The target is a bacterial PhnB-like domain-containing protein.

Target sequence: MASIQQRIVSHLWFDKEAREAAEFYCSIFPDSSIASVTTVHDTPSGDCDVVSFSLFGQPFMAISAGPLFQFNEAISFMVLCDNQQQIDHYWAALSAVPEAEQCGWLKDKYGLSWQIVPTAMEEMMQSRDGASRQRMIQAHMQMKKLDIAELWKAYNAS

Starting binder sequence: SRSPSERVKIKIGKVLQQMLYFSSNGLSLEDIKVMVRAAGADDDEIARRIAKPDNKRELLKVIKEIVR

Backbone model:
Amino acid sequence: MASIQQRIVSHLWFDKEAREAAEFYCSIFPDSSIASVTTVHDTPSGDCDVVSFSLFGQPFMAISAGPLFQFNEAISFMVLCDNQQQIDHYWAALSAVPEAEQCGWLKDKYGLSWQIVPTAMEEMMQSRDGASRQRMIQAHMQMKKLDIAELWKAYNAS
Amino acid sequence: SRSPSERVKIKIGKVLQQMLYFSSNGLSLEDIKVMVRAAGADDDEIARRIAKPDNKRELLKVIKEIVR
Repeated sequence: MASIQQRIVSHLWFDKEAREAAEFYCSIFPDSSIASVTTVHDTPSGDCDVVSFSLFGQPFMAISAGPLFQFNEAISFMVLCDNQQQIDHYWAALSAVPEAEQCGWLKDKYGLSWQIVPTAMEEMMQSRDGASRQRMIQAHMQMKKLDIAELWKAYNAS
Repeated sequence: SRSPSERVKIKIGKVLQQMLYFSSNGLSLEDIKVMVRAAGADDDEIARRIAKPDNKRELLKVIKEIVR
């Protein structure tokens, strides 16, 4: 049973793209859907869209309310991936800014930051074999999109 | 554009979020040295300076000086 107390709602501010962005994210992540779209008419700035949606079962809101704020790397969403196919899928779907690609970080076409990371790193980072862990860290530091096989190859090298 | 020291600081911060998320015991001194060396890979002065400290507190002071 999912938690009945999801008491934090992520609110995303867009100039005009709130509905488009919510639809885009919902097309990428499983257990994701639009719950409602509301247009507030006759504001001083015209019509403003407000979108309620869910990503991975977690609550989100998006608003189209003019170009007053921009996303930056101070906030990011970490996506935990079980395998390379999931990493490749999310990376190809989301990454839009090549120069922002770094160590599993990417920036999408709306400027929002994501971290696409493999759960395999848990076993590597909890290892008491410092040398193996450090070789994996070195390899990770050299990647853009993370490659699980290459992380294990570095970990297991001698 | 960002300065070389700011780029190093940003890269280390980005990587720390992932490494500490998965680590239950934190990072060793050698883990941190590897991160700083990789982030400043083209700078022999950085490599030399991170090799001197023998405890985590002193290493962090050197890192702060490097990324100022």

All the structures and binding effects below were computed, and none was measured.

Trial 1 changed the binder's Ala38→Met and Asp44→Pro. Ala38, in helix 2, sat against the target's Met141, while Asp44, in helix 3, had no lasting contact. The pair was predicted to stabilize the complex and became the parent sequence. Met38 reached along a target helix to Gln138, Met141 and Gln142, and the binder's Met35 also settled against Met141. The longer side chain probably buried more surface, though Pro44 may have helped without touching the target.

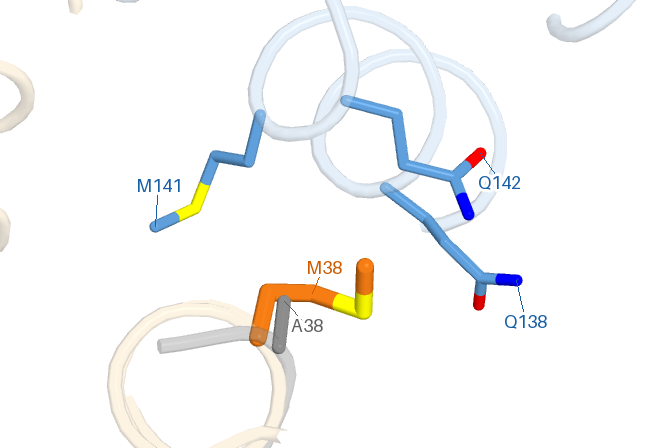
Ala38→Met beside target Gln138, Met141 and Gln142, with the old side chain gray, the new one orange and target residues blue. Throughout, dashed lines are the polar contacts of just the one model drawn; the text counts only contacts that most of the models share.

Trial 2 combined Phe22→Tyr, Met35→Pro, Met38→Ala and Ala39→Leu. Phe22, in helix 1, nestled among the target's Leu80, Val117, Thr119, Met121, Glu122 and Met125. The other three sat at the target's Met141, Ala39 only marginally. The variant was predicted to destabilize the complex severely and could not be placed reliably. A hydroxyl in a largely nonpolar pocket, a proline within helix 2 and the loss of Met38 were all plausible causes.

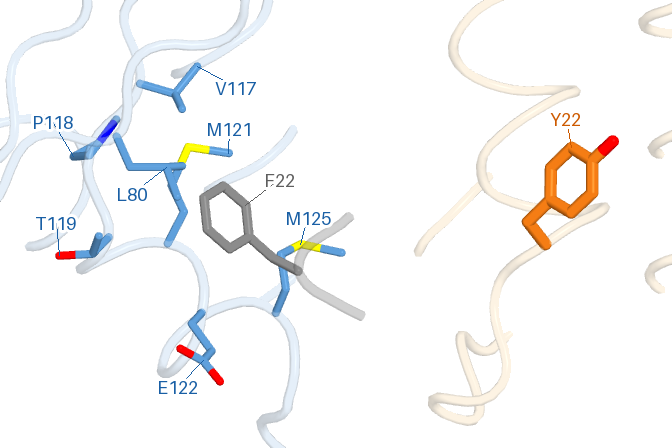
Phe22→Tyr, overlaid on the parent's pose, near target Leu80, Val117, Met121 and Met125.

Trial 3 made Gln17→Asn and Met35→Ile. Gln17 lay against the target's Trp105 and hydrogen-bonded to its Gln115, and Met35 touched its Met141. Predicted stability was essentially unchanged, so the parent sequence stayed. Asn17 kept the hydrogen bond but not the Trp105 contact, and Ile35 still met Met141. Similar chemistry apparently sufficed, even with the binder's Phe22 and Asp31 losing a little packing.

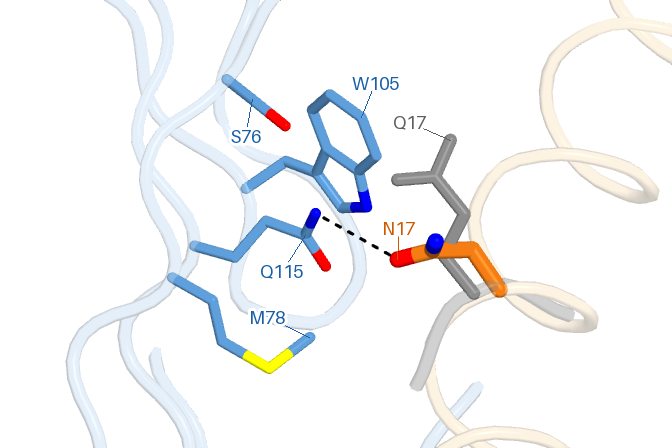
Gln17→Asn near target Trp105 and Gln115.

In trial 4 the changes were Met19→Ala and Phe22→His. Met19 rested on the target's Met121, Met125, Ile137 and His140, next to the pocket holding Phe22. Together they were predicted to destabilize the complex greatly, and no dependable binding mode emerged. A tiny side chain and a more polar ring probably left this greasy patch poorly filled.

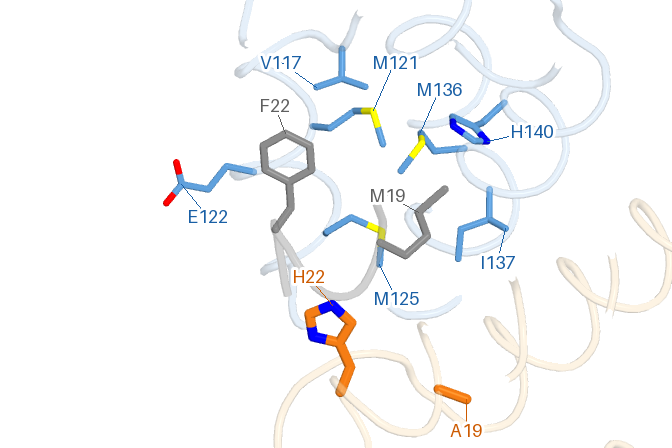
Met19→Ala and Phe22→His, superimposed on the parent's pose, near target Val117, Met121, Met125 and Ile137.

Trial 5 paired Tyr21→Trp with Ala39→Lys. Tyr21 covered Met78 and Leu80 on a target strand, and Ala39 grazed the target's Met141. The prediction was a large destabilization. Trp21 retained only Met78. Lys39 lay against Met141 and hydrogen-bonded to its backbone, while the binder's Lys11 lost those same interactions and its Gln17 left the target's Trp105. The larger ring may have fitted poorly, or Lys39 may have displaced Lys11.

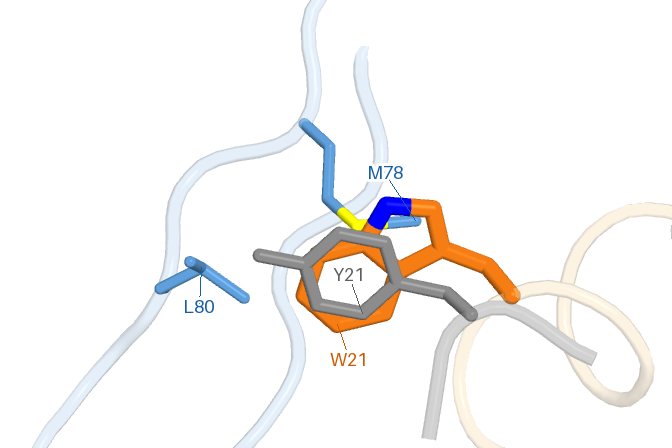
Tyr21→Trp beside target Met78 and Leu80.

Trial 6 introduced Lys11→Met, Gln17→His, Gln18→Tyr and Val34→Leu. Lys11 touched the target's Gln102, Cys103 and Met141, and Gln17 its Trp105 and Gln115. Gln18 hydrogen-bonded to the target's Cys103 backbone, Gln115 and His140, while Val34 met its Gln134, Ile137 and Gln138. This set was predicted to destabilize the complex sharply, leaving the binder's position uncertain. Tyr18 was a reasonable suspect, since a bulky ring cannot mimic an amide's bonding, but it was not tested alone.

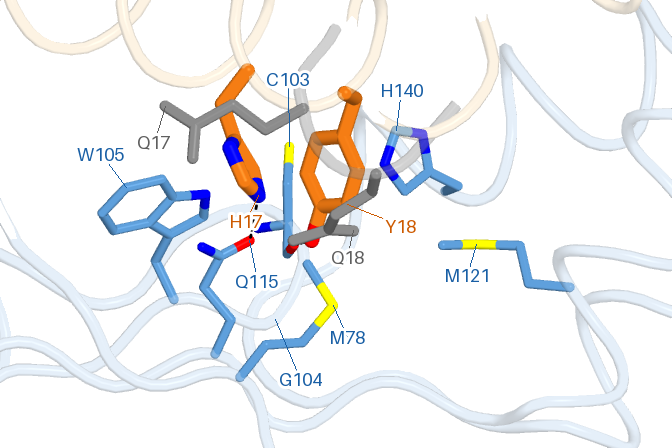
Gln18→Tyr and Gln17→His near target Cys103, Trp105, Gln115 and His140.

Trial 7 tried Gln17→Glu, Gln18→Val, Met19→Leu and Ser28→Lys. Both glutamines bonded to the target's Gln115, Met19 lay on its patch around Met125, and Ser28, in a loop, skimmed its Arg133 and Gln134. The complex was predicted to be far less stable, with no trustworthy arrangement of the chains. Valine has no side-chain hydrogen bonds to offer, which may explain much of this, and Lys28 could have repelled the target's Arg133.

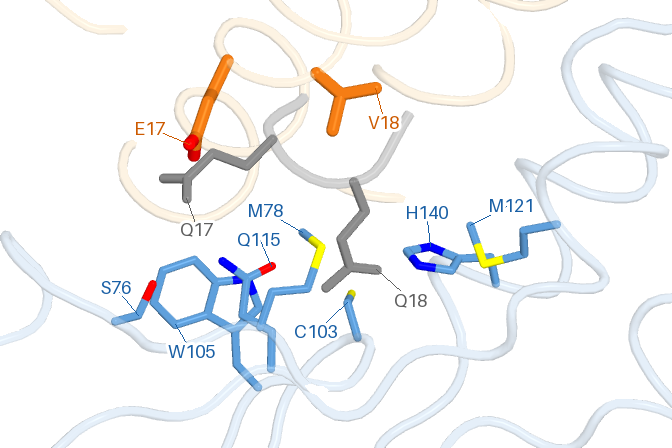
Gln18→Val and Gln17→Glu, laid over the parent's pose, near target Cys103, Trp105, Gln115 and His140.

Trial 8 made Gln18→Thr and Tyr21→Phe. Gln18 linked the target's Cys103, Gln115 and His140 and leaned on its Val117, while Tyr21 covered its Met78 and Leu80. These changes were predicted to destabilize the complex. Phe21 kept the tyrosine's partners. Thr18 still bonded to Gln115 and touched the target's Met121, but lost the other links, and a new bond from the binder's Arg37 to the target's Gln138 did not compensate. Threonine was probably too short, although the missing tyrosine hydroxyl could also have mattered.

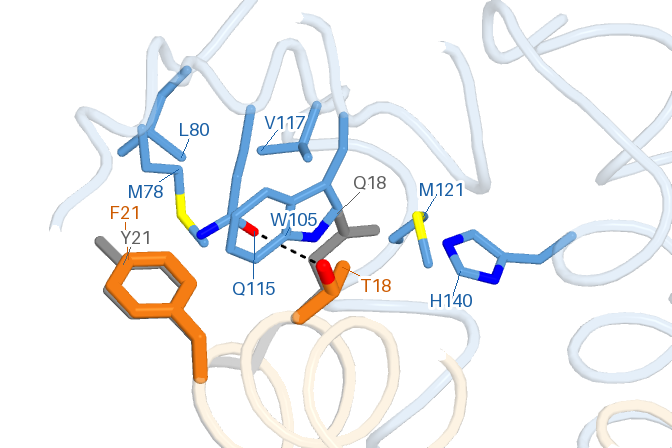
Gln18→Thr and Tyr21→Phe near target Met78, Leu80, Gln115 and His140.

Trial 9 changed Gln18→Asp and Met19→Lys, one residue from the hydrogen-bond network around the target's Gln115 and the other from the patch around its Met125. Heavy destabilization was predicted, and the binder found no convincing placement. Burying charges is costly, which likely counted against both, and aspartate also lacks glutamine's reach and its hydrogen-bond donor.

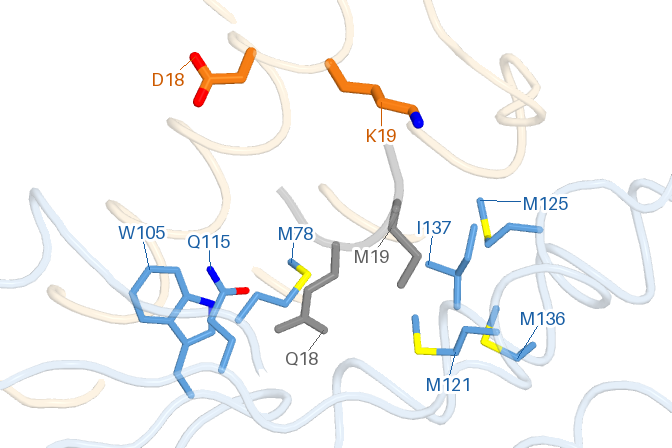
Gln18→Asp and Met19→Lys, overlaid on the parent's pose, near target Gln115, Met121, Met125 and Ile137.

Trial 10 combined Gln17→Tyr with Ser23→Leu. Gln17 engaged the target's Trp105 and Gln115, and Ser23, just past helix 1, brushed its Met125. The pair was predicted to destabilize the complex badly. Tyr17 held no consistent contact, and although Leu23 pressed against Met125, the binder's Phe22 lost the target's Leu80 and Thr119. Either larger side chain may have nudged helix 1 out of its seat.

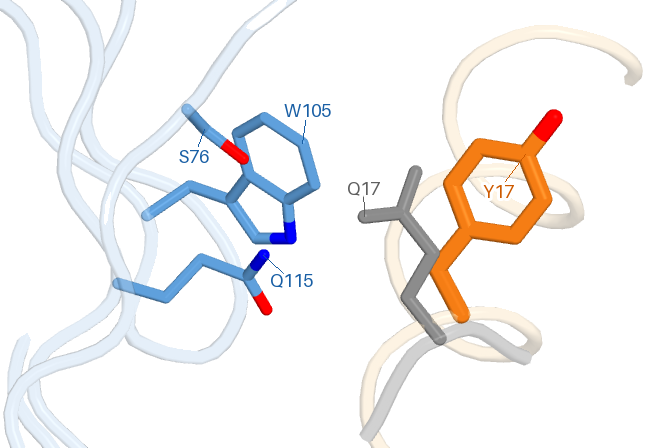
Gln17→Tyr near target Ser76, Trp105 and Gln115.

Trial 11 brought Lys14→His, Gln17→Leu, Glu30→Met and Asp31→Phe. Lys14 bonded to the target's Gln102 and, like Gln17, lay against its Trp105. Glu30 was on the fringe near the target's Gln134, while Asp31 hydrogen-bonded to that residue and formed a salt bridge with its Arg133. Predicted stability fell steeply, and the binding geometry was unresolved. Removing polar partners from both helices at once was the likely problem.

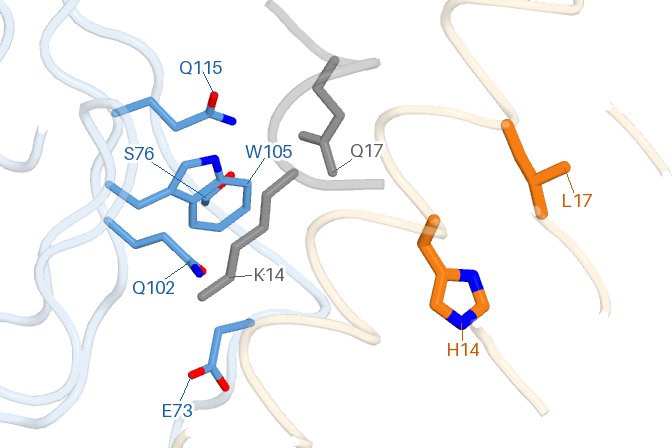
Lys14→His and Gln17→Leu, superimposed on the parent's pose, near target Gln102, Trp105 and Gln115.

Trial 12 consisted of Lys11→Gln, Lys14→Ile, Tyr21→Glu and Glu30→Asp. The lysines sat by the target's Gln102, with Lys11 extending to its Met141 and Lys14 to its Trp105. Tyr21 covered the target's Met78 and Leu80, and Glu30 hardly reached its Gln134. The variant was predicted to be strongly destabilizing and gave no reliable model of binding. Glutamate seemed a poor match for the nonpolar strand surface, and branched isoleucine may not have lain along Trp105 as lysine did.

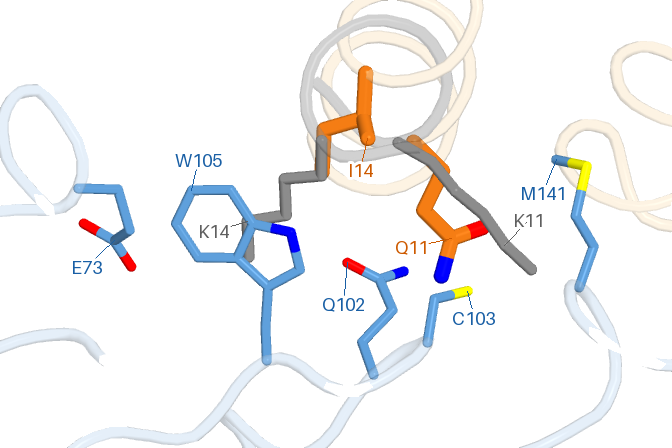
Lys14→Ile and Lys11→Gln, laid over the parent's pose, near target Gln102, Trp105 and Met141.

Trial 13 made Val15→Arg, Gln18→Trp, Leu27→Phe and Glu30→Thr. Val15 was tucked against the target's Cys103, His140 and Met141, beside the hydrogen bonds of Gln18. Leu27 and Glu30 only skirted the target's Met125 and Gln134, respectively. A major destabilization was predicted, with no settled position for the binder. Arginine and tryptophan were probably too large for the middle of the interface.

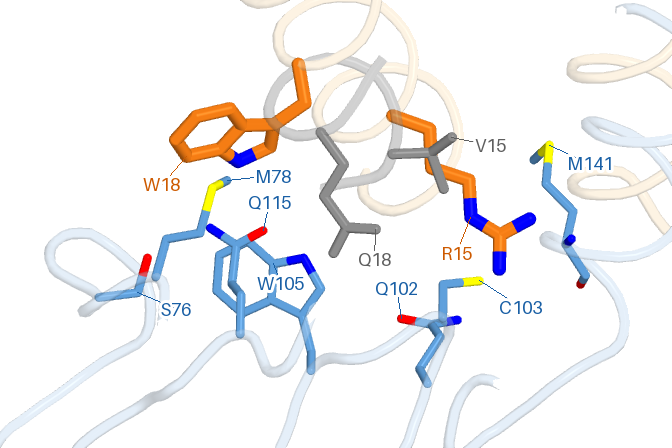
Gln18→Trp and Val15→Arg, overlaid on the parent's pose, near target Cys103, Trp105, Gln115 and Met141.

Trial 14 paired Gln18→Leu with Asp31→Ile. Gln18 bonded to the target's Cys103, Gln115 and His140, and Asp31 to its Arg133 and Gln134. This was predicted to destabilize the complex drastically, and the modelled placement was again doubtful. Each replacement roughly kept the old size without the polarity, suggesting that filling the space was not enough at one or both sites.

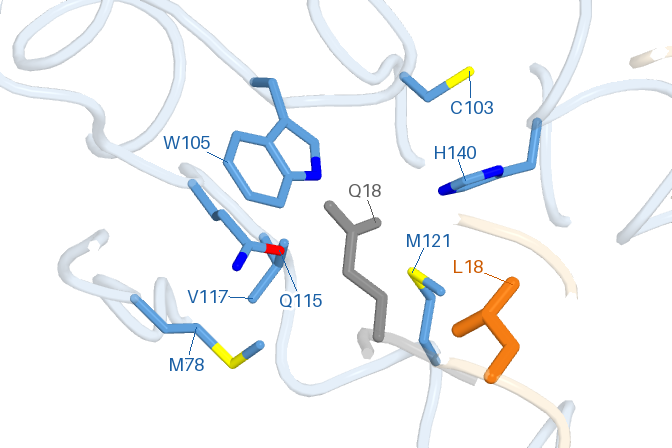
Gln18→Leu, superimposed on the parent's pose, near target Cys103, Gln115, Val117 and His140.

Trial 15 changed Lys11→Leu, Met19→Leu, Glu45→Asp and Glu58→Asp. Lys11 touched the target's Gln102 and Cys103 and bonded to its Met141 backbone, while Met19 met its Met121, Met125, Ile137 and His140. The glutamates, in helices 3 and 4, had no persistent contacts. The set was predicted to stabilize the complex and became the new parent sequence. Leu11 lay against Gln102 and Met141, and Leu19 against Met125 and Ile137. With contacts lost, the gain had no obvious structural explanation, though leucine may suit both the helix and the nearby methionines. Leu19's presence here suggested that the other changes drove trial 7's result.

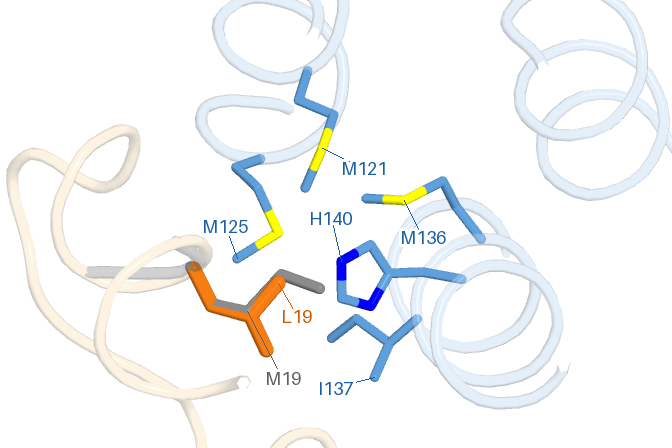
Met19→Leu near target Met121, Met125, Ile137 and His140.

Trial 16 tried Ser24→Gly and Met35→Ile. Ser24, in a loop, lightly touched the target's Gln126, and Met35 rested on its Met141. The pair was predicted neither to stabilize nor to destabilize the complex appreciably, and was not carried forward. Both replacements kept the same partners. As in trial 3, position 35 seemed to accept either hydrophobic side chain.

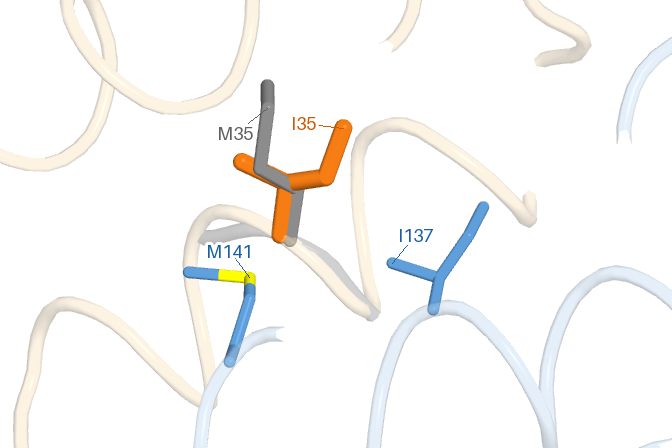
Met35→Ile beside target Ile137 and Met141.

Trial 17 combined Arg7→Glu, Gln18→Thr, Tyr21→Phe and Ser24→Gly. Arg7 had no stable contact, and Ser24 grazed the target's Gln126. Gln18 held its network with the target's Cys103, Gln115 and His140, and Tyr21 covered its Met78 and Leu80. The complex was predicted to be destabilized. Phe21 and Gly24 kept their contacts and Glu7 made none, while Thr18 touched the target's Val117, Met121 and His140 without hydrogen bonding. A salt bridge from the binder's Arg2 to the target's Glu73, and a regained bond from its Lys14 to the target's Gln102, did not offset this. As in trial 8, losing Gln18 was the likeliest cause.

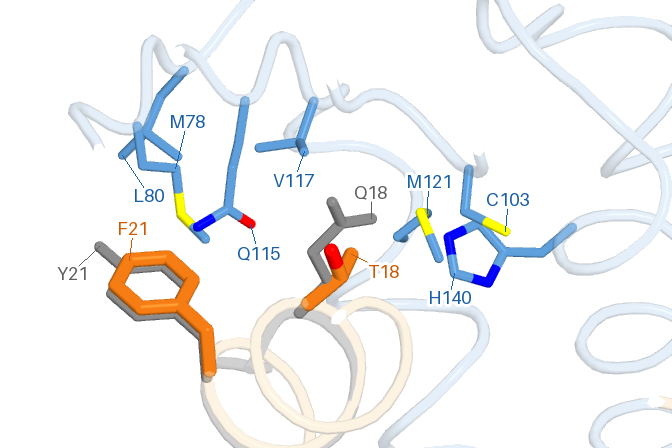
Gln18→Thr and Tyr21→Phe near target Met78, Leu80, Val117, Met121 and His140.

The best design was therefore the one from trial 15, carrying Lys11→Leu, Met19→Leu, Ala38→Met, Asp44→Pro, Glu45→Asp and Glu58→Asp. It was predicted to form a more stable complex than the starting binder, with a confidently modelled interface.

Final binder sequence: SRSPSERVKILIGKVLQQLLYFSSNGLSLEDIKVMVRMAGADDPDIARRIAKPDNKRDLLKVIKEIVR

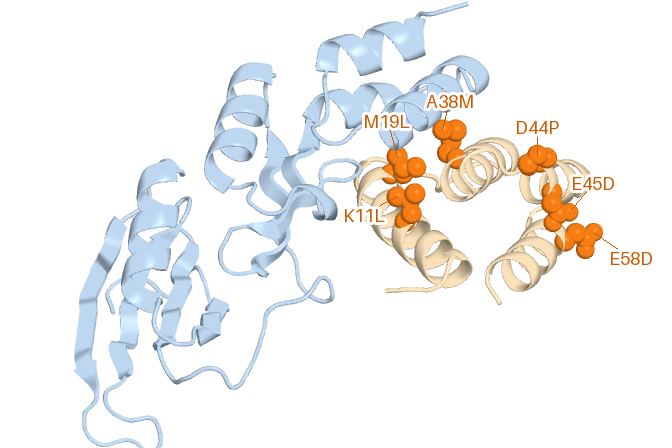
The whole final complex, with the target pale blue, the binder pale orange and side chains that differ from the start as orange spheres.

For this target, the predictions favored a binder whose first helix offered Gln18 surrounded by well-fitted hydrophobic residues. That amide reached the target's Cys103 backbone, Gln115 and His140, and every variant replacing it fared worse, though always alongside other changes. Around it, the binder did best with a small Val15, leucine at 11, leucine or methionine at 19, Tyr21 over the target's Met78 and Leu80, and Phe22 in the neighboring pocket. Lys14 lay along the target's Trp105, and either glutamine or asparagine served at 17.

On the second helix, the predictions favored Asp31 opposite the target's Arg133, Val34 against its Ile137, and hydrophobic side chains at 35 and 38 over its Met141. They argued against charges on the nonpolar patches, larger rings at binder positions 17, 18 and 21, more polar rings at 22, proline within helix 2, and trading the polar groups of Gln18 and Asp31 for hydrocarbon.